# Tuning a nanobody against an IclR-ED domain protein

The target was an IclR-ED domain-containing protein from Actinomycetes, possibly just one domain of it: MPAHCTSTGKALLAMLTDDELHLLYPDERLIQLTPHSLGTRTELLDAVRTIRSRGFASSKEENEEGVASLAVALASTRSPRLAVNASLPLSRMSSATEQDILTRLVAAAEEIDHLLL

The binder started as this nanobody: EVQLVESGGGLVQPGGSLRLSCVGSGRFFGIYALGWYRQAPGQEPEFLARILVSGRTSYADSVKGRFTISRDLAKSTVYLQMDYLKPEDTAVYYCNAGRIFYPGGAWGQGTQVTVSS

The two are predicted to dock like this:
Amino acid sequence: MPAHCTSTGKALLAMLTDDELHLLYPDERLIQLTPHSLGTRTELLDAVRTIRSRGFASSKEENEEGVASLAVALASTRSPRLAVNASLPLSRMSSATEQDILTRLVAAAEEIDHLLL
Amino acid sequence: EVQLVESGGGLVQPGGSLRLSCVGSGRFFGIYALGWYRQAPGQEPEFLARILVSGRTSYADSVKGRFTISRDLAKSTVYLQMDYLKPEDTAVYYCNAGRIFYPGGAWGQGTQVTVSS
């Protein structure tokens, strides 16, 4: 799976600097798994900046049509970089469901971070 | 974006109590860890209390047993109950919302607490 096509991959990419992202993505054009995948490095940088600002990554059909996902990176710097995610049919991703899933993902990330310290 | 506004500061006598409030705005308030910090003139900022999305709380030793953090997610509000106040508690108090690893957290503008006879 190309990292820029998944919520987990994008959550981890958002932990890198813009310079590090340029090194990983030297070409402006990116491989797309679906028409909804990010197609350019410029789009990826914009997505990463949004993730840094709000604290989570999302994907709507970017690696598989009809699938939505959410991911939250772990805060710990003492272990391999990890993220927790949830995927479900796009038709079931209401605003209320998104909020509930995000709350649960962040709480899980907090508990895993606590255990890894 | 989360925006935070503190209130409830003021002048109080030693031994008195105050309850600080911090009202947040923004769609994702419930997915942030919430905390209180203070800064007295000429000193570094000091962590006081934090409540995680999971509900786990932590306190600085200097305020443990005297200060209590709590939240009301329906009102997008975090509180700091401060009891047995001392002159050394005099500072500007700030609330914070964020995830440690992403720089997208937010700070309030602060509320002054003065403990004096």

The site centered on a target helix carrying Leu102, Val106 and Ala107, flanked by the acidic Glu98, Glu110 and Glu111. The nanobody's first binding loop, CDR1, met one end of this stretch and the target's nearby Phe56, while CDR2 met the other end. CDR3 reached across to the target's Ala14, Gly55 and Ala75. Residues are numbered sequentially along each chain, not by an antibody scheme.

Every structure and binding outcome here came from computation rather than experiment. Each variant was built on and compared with the best design so far, called the working design.

1. The first variant changed the binder's phenylalanine 101 to alanine, which, according to the model, likely enhanced binding. The phenylalanine had rested on the target's Ala75. The alanine sat against target Ala73 instead, and the binder's neighboring Ile100 gained a contact with target Ala109. A smaller side chain may have let CDR3 settle more comfortably, and Ala101 entered the working design.

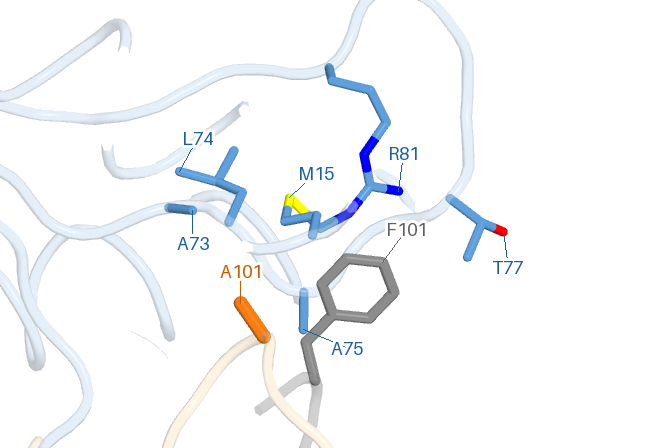
Phenylalanine 101 to alanine, with the old side chain in gray, the new one in orange, and target residues including Ala73, Leu74 and Ala75 in blue. The close-ups each come from a single predicted structure, whose polar contacts are dashed; some don't hold up in repeat predictions, and the text doesn't count them.

2. When the binder changed arginine 99 to asparagine and tyrosine 102 to leucine, the complex was predicted to form less readily. In the working design, Arg99 lay along target residues 52 to 55 and hydrogen-bonded to the backbone of Arg52 and Ser53. The shorter asparagine bonded only to the backbone of target Gly55. Leucine lost the tyrosine's hydrogen bond to the target's Ala11 backbone and its contacts with Ala14 and Ile51. Either CDR3 substitution could have been responsible, and neither was kept.

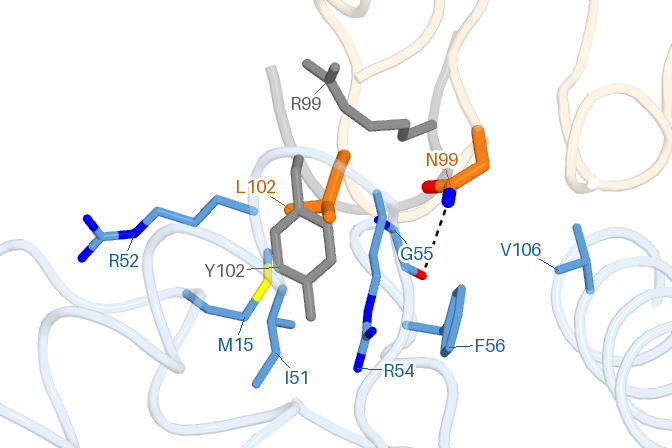
Arginine 99 to asparagine and tyrosine 102 to leucine, near the target's Met15, Ile51, Arg52 and Gly55.

3. Changing valine 53 to leucine in CDR2 and isoleucine 100 to phenylalanine in CDR3 brought a large decline in predicted binding. Position 53 traded its packing against target Glu110 for Thr103, and the binder's Ser54 came away from target Ala107. The phenylalanine touched more of the target than isoleucine had, adding Leu74, Ala75 and Asp113. Extra bulk at one or both positions may have spoiled the fit, and the pair was dropped.

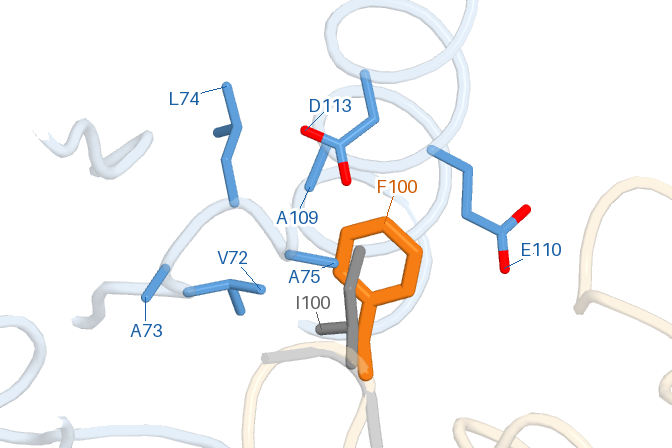
Isoleucine 100 to phenylalanine, among the target's Leu74, Ala75, Ala109, Glu110 and Asp113.

4. With leucine 52 to valine in CDR2 and arginine 99 to lysine in CDR3, the binder was predicted to grip the target about as well as before. Valine still leaned on target Glu110, and lysine preserved the hydrogen bonds to the target's Arg52 and Ser53 backbone, plausibly because it too is long and positively charged. Elsewhere, the binder's Ile100 gained packing while its Ser54 lost a hydrogen bond to Glu110. The working design stayed as it was.

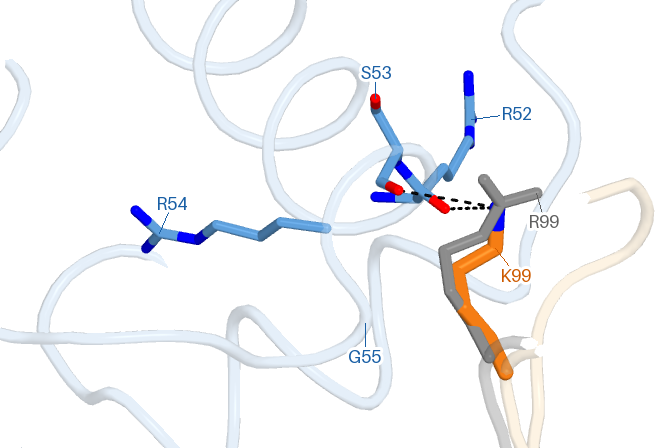
Arginine 99 to lysine, beside the target's Arg52, Ser53, Arg54 and Gly55.

5. By the model's account, changing phenylalanine 28 to isoleucine and tyrosine 32 to methionine, both in CDR1, likely weakened binding a great deal. Phe28 had nestled against the target's Phe56 and Leu102, but isoleucine left that hydrophobic patch for Arg54. Methionine also touched target Arg54, without the tyrosine's hydrogen bond to its backbone. The cost could not be divided between the two lost aromatic residues, and both were restored.

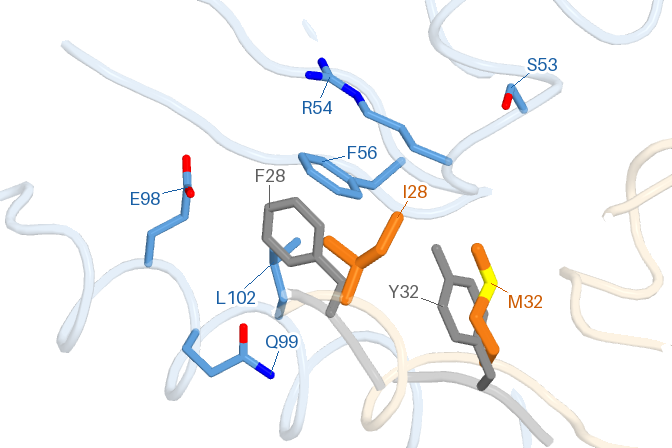
Phenylalanine 28 to isoleucine and tyrosine 32 to methionine, with the target's Arg54, Phe56 and Leu102.

6. After a substitution of serine 54 to tyrosine in CDR2, the complex was expected to form less readily. Serine had hydrogen-bonded to target Glu110 through both its backbone and its side chain. Tyrosine kept the backbone bond, exchanged the other for one to target Glu111, and lay against both glutamates. The added contacts did not pay, perhaps because a large ring suits this acidic spot less than a compact hydroxyl does. Ser54 stayed.

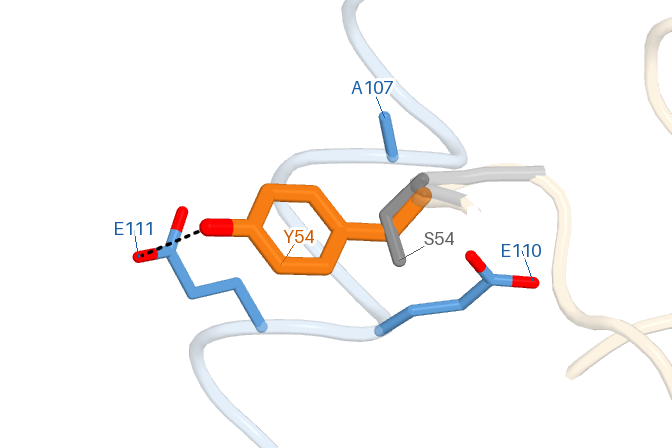
Serine 54 to tyrosine, next to the target's Ala107, Glu110 and Glu111.

7. Introducing tyrosine 32 to aspartate and isoleucine 100 to leucine gave a decline in modelled binding. The short aspartate made no lasting contact, so the bond to the target's Arg54 backbone disappeared. Leucine held on to target Ala109 but swapped Glu110 for Ala75. The binder's Arg27 and Arg99 also lost hydrogen bonds, leaving several possible causes, and the variant was set aside.

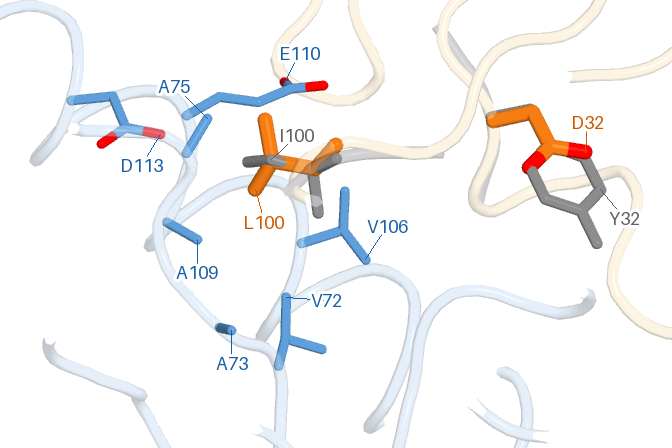
Tyrosine 32 to aspartate and isoleucine 100 to leucine, with target residues including Ala75, Ala109 and Glu110.

8. With valine 53 to arginine, the binder's predicted grip was far worse. Valine had fitted against Val106 and Glu110 on the target helix. Arginine kept the backbone hydrogen bond to Glu110 but shifted its packing to Val106 and Ala107, and contacts were lost in all three binder loops. Despite the acidic residues nearby, a long, charged side chain seemed a poor match for this largely nonpolar spot. Valine was retained.

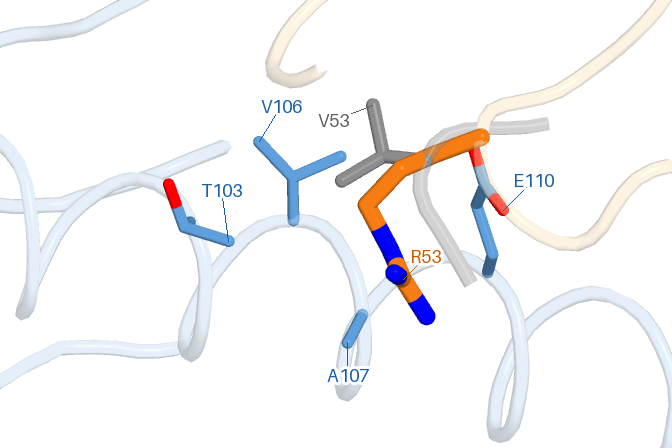
Valine 53 to arginine, against the target's Thr103, Val106, Ala107 and Glu110.

9. The model indicated that phenylalanine 28 to tyrosine, together with glycine 98 to threonine, likely enhanced binding. Tyrosine kept the ring against the target's Phe56 and Leu102 and added a hydrogen bond to target Glu98. The binder's position 98, in CDR3, had no stable contact before or after, though threonine could have stiffened the loop. The new bond was an appealing explanation, but it was never tested alone. Both substitutions joined the working design.

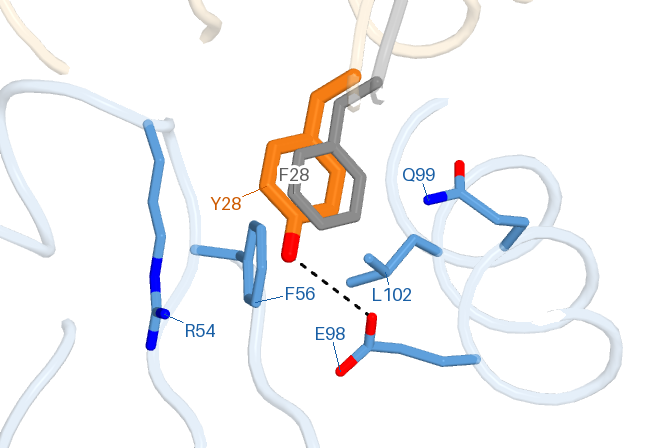
Phenylalanine 28 to tyrosine, near the target's Phe56, Glu98 and Leu102.

10. When the binder went from alanine 101 to leucine, its complex was predicted to form less readily. Leucine still touched target Ala73 and also reached Met15, but other contacts slipped, including that of the binder's Ile31 with target Phe56. Like the original phenylalanine, leucine appeared too bulky here, so alanine remained.

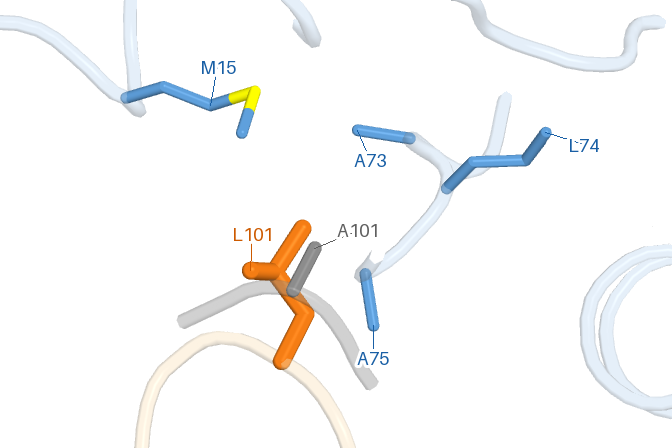
Alanine 101 to leucine, beside the target's Met15, Ala73, Leu74 and Ala75.

11. Changing glycine 30 to proline and leucine 34 to valine in CDR1 produced an improvement in predicted binding. Glycine had only grazed target Thr103, and proline merely brushed Thr103 and Gln99. Position 34 made no consistent contact either way. However, the binder's Tyr32 gained packing on target Arg54, and its Arg56 gained a hydrogen bond to target Hisis114's side of the site. The benefit may have been indirect, through loop shape or rigidity, and both substitutions were carried forward.

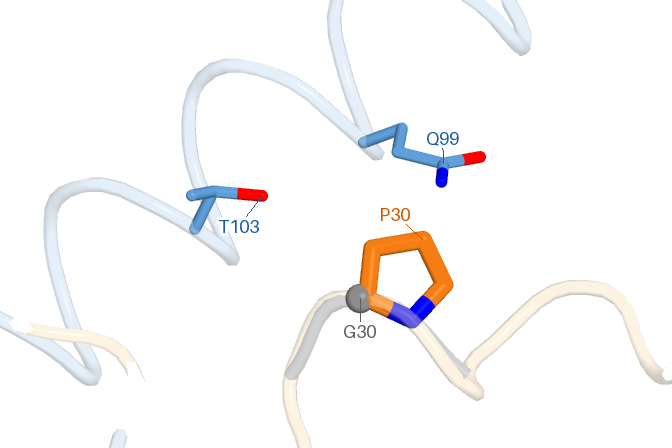
Glycine 30 to proline, with the target's Gln99 and Thr103.

12. With tyrosine 32 to isoleucine and serine 54 to proline, the modelled binder gripped the target far worse, and its pose shifted. Position 32 left target Arg54 for Phe56, Leu102 and Val106. Proline, which has neither a backbone NH nor a hydroxyl, lost all of serine's hydrogen bonds to target Glu110 and Glu111. The binder's Arg50 found a salt bridge to Glu110, but its Arg27 lost the one to target Glu98. Neither substitution was adopted.

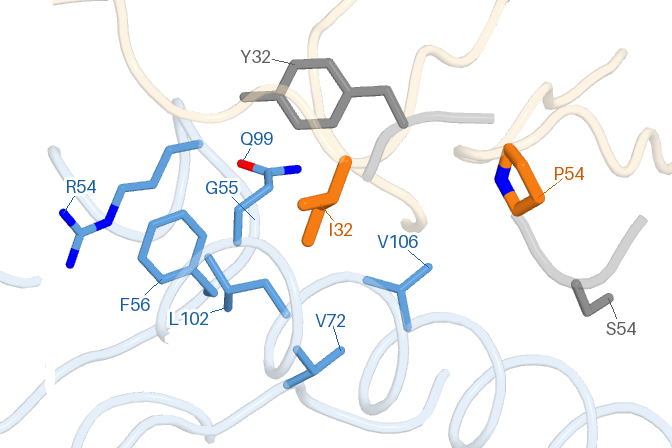
Tyrosine 32 to isoleucine and serine 54 to proline, with target residues including Arg54, Phe56, Leu102 and Val106.

13. Going by the model, alanine 101 to serine likely had little effect on binding. Serine stayed against target Ala73 and added hydrogen bonds to the backbone of Ala73, Leu74 and Ala75, while the binder's Tyr32 lost its hold on target Arg54. The result was consistent with small size mattering more than polarity at position 101. The working design kept alanine.

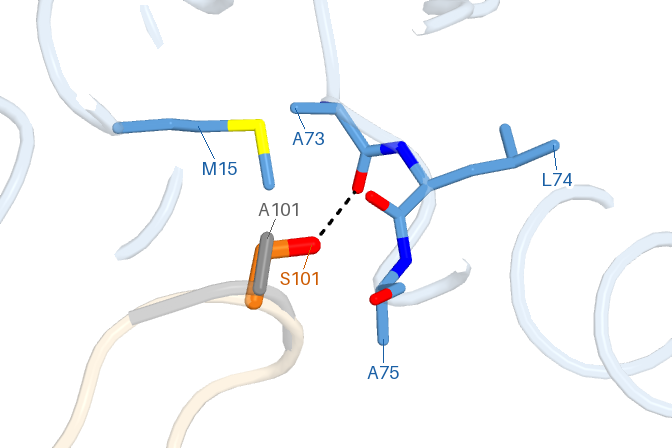
Alanine 101 to serine, beside the target's Met15, Ala73, Leu74 and Ala75.

14. With a change of isoleucine 31 to leucine in CDR1, the complex was expected to form less readily. Both side chains touched the target's Phe56, Leu102, Thr103 and Val106, so the direct contacts did not explain the difference. Altered branching may have nudged other binder residues, since Tyr32 moved from target Arg54 to Ser53 and Val53 lost target Ala107. Isoleucine stayed.

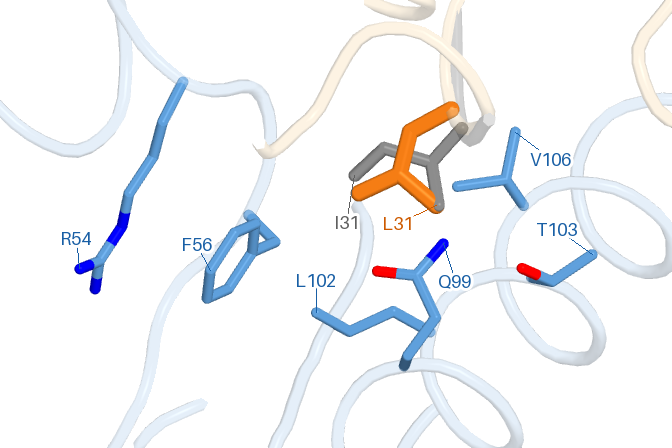
Isoleucine 31 to leucine, among the target's Phe56, Leu102, Thr103 and Val106.

15. Trimming isoleucine 100 to valine yielded no real shift in predicted binding. Isoleucine had contacted the target's Ala75, Ala109 and Glu110, whereas valine touched only Leu74. Those particular contacts were apparently dispensable, but the working design was left unchanged.

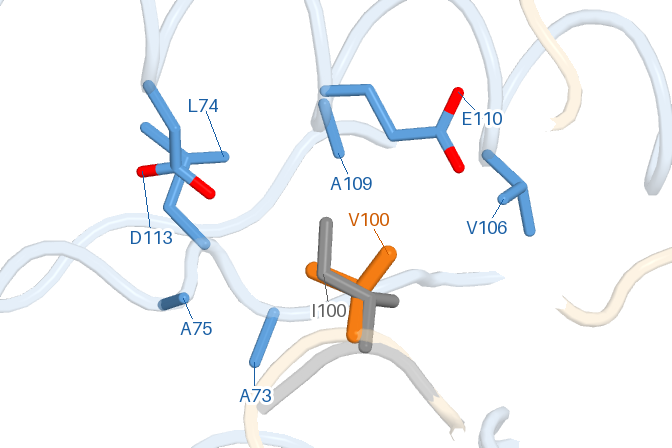
Isoleucine 100 to valine, near the target's Leu74, Ala75, Ala109 and Glu110.

16. With tyrosine 102 to serine, the binder was predicted to grip the target worse. Tyrosine had spanned the target's Ala14, Met15, Ile51, Arg52 and Gly55 and hydrogen-bonded to the backbone of Ala11. Serine maintained none of this, presumably because its hydroxyl could not reach without the ring. Tyr102 was retained.

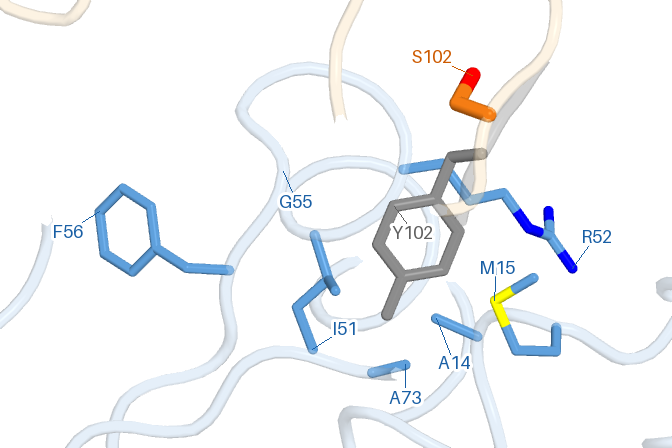
Tyrosine 102 to serine, with the target's Ala14, Met15, Ile51, Arg52 and Gly55.

17. The model suggested that arginine 99 to phenylalanine likely diminished binding. The ring covered the target's Ser53, Arg54 and Gly55 as arginine had, but could not hydrogen-bond to the backbone of Arg52 and Ser53. The binder's Tyr32 also let go of target Arg54. Taken with the lysine and asparagine variants, this pointed to a need for a long hydrogen-bond donor, and Arg99 stayed.

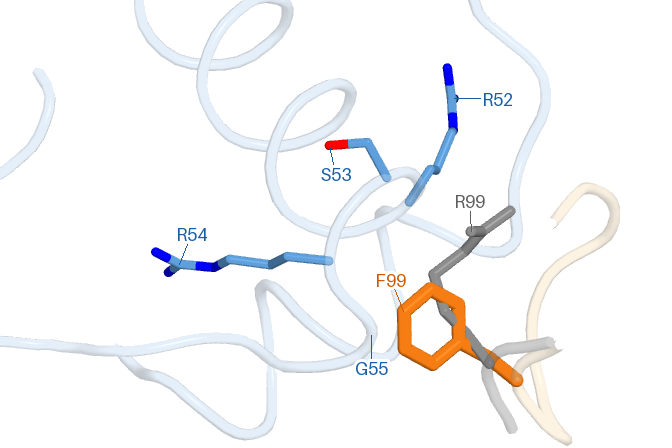
Arginine 99 to phenylalanine, beside the target's Arg52, Ser53, Arg54 and Gly55.

The best design overall was variant 11, which had a confidently modelled interface and was predicted to bind far better than the start. It combined phenylalanine 28 to tyrosine, glycine 30 to proline, leucine 34 to valine, glycine 98 to threonine and phenylalanine 101 to alanine.

Its sequence was: EVQLVESGGGLVQPGGSLRLSCVGSGRYFPIYAVGWYRQAPGQEPEFLARILVSGRTSYADSVKGRFTISRDLAKSTVYLQMDYLKPEDTAVYYCNATRIAYPGGAWGQGTQVTVSS

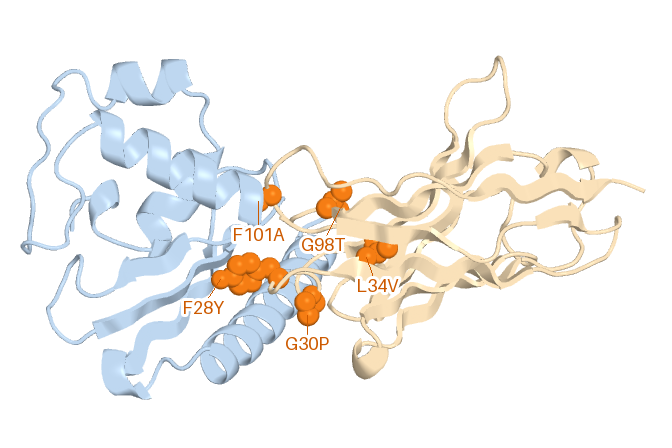
The whole final complex, with the target in pale blue, the binder in pale orange, and side chains that differ from the start as orange spheres.

In CDR1, the predictions favored an aromatic ring at position 28 and isoleucine at 31 over the target's hydrophobic Phe56 and Leu102. The binder's Arg27 and Tyr28 engaged target Glu98, and its Tyr32 met target Arg54, although Tyr32 was only ever replaced alongside another residue. The binder's Pro30, Val34 and Thr98 came in with favored pairs while making little or no contact.

In CDR2, they favored compact residues against the target helix: valine at 53 on the nonpolar surface and serine at 54 bonding to the glutamates, with the binder's Arg56 pairing with target Glu111. In CDR3, they favored a long, positively charged donor at 99, isoleucine or valine at 100, a small residue at 101, and tyrosine at 102 to combine broad packing with a bond to the target's backbone.

The predictions argued against bulk at binder positions 53, 54 and 101, leucine at 31, a nonpolar residue at 99, and removing the ring at 102. Larger side chains often touched more of this target yet were predicted to bind less well, which suggested that fit mattered more than added contact.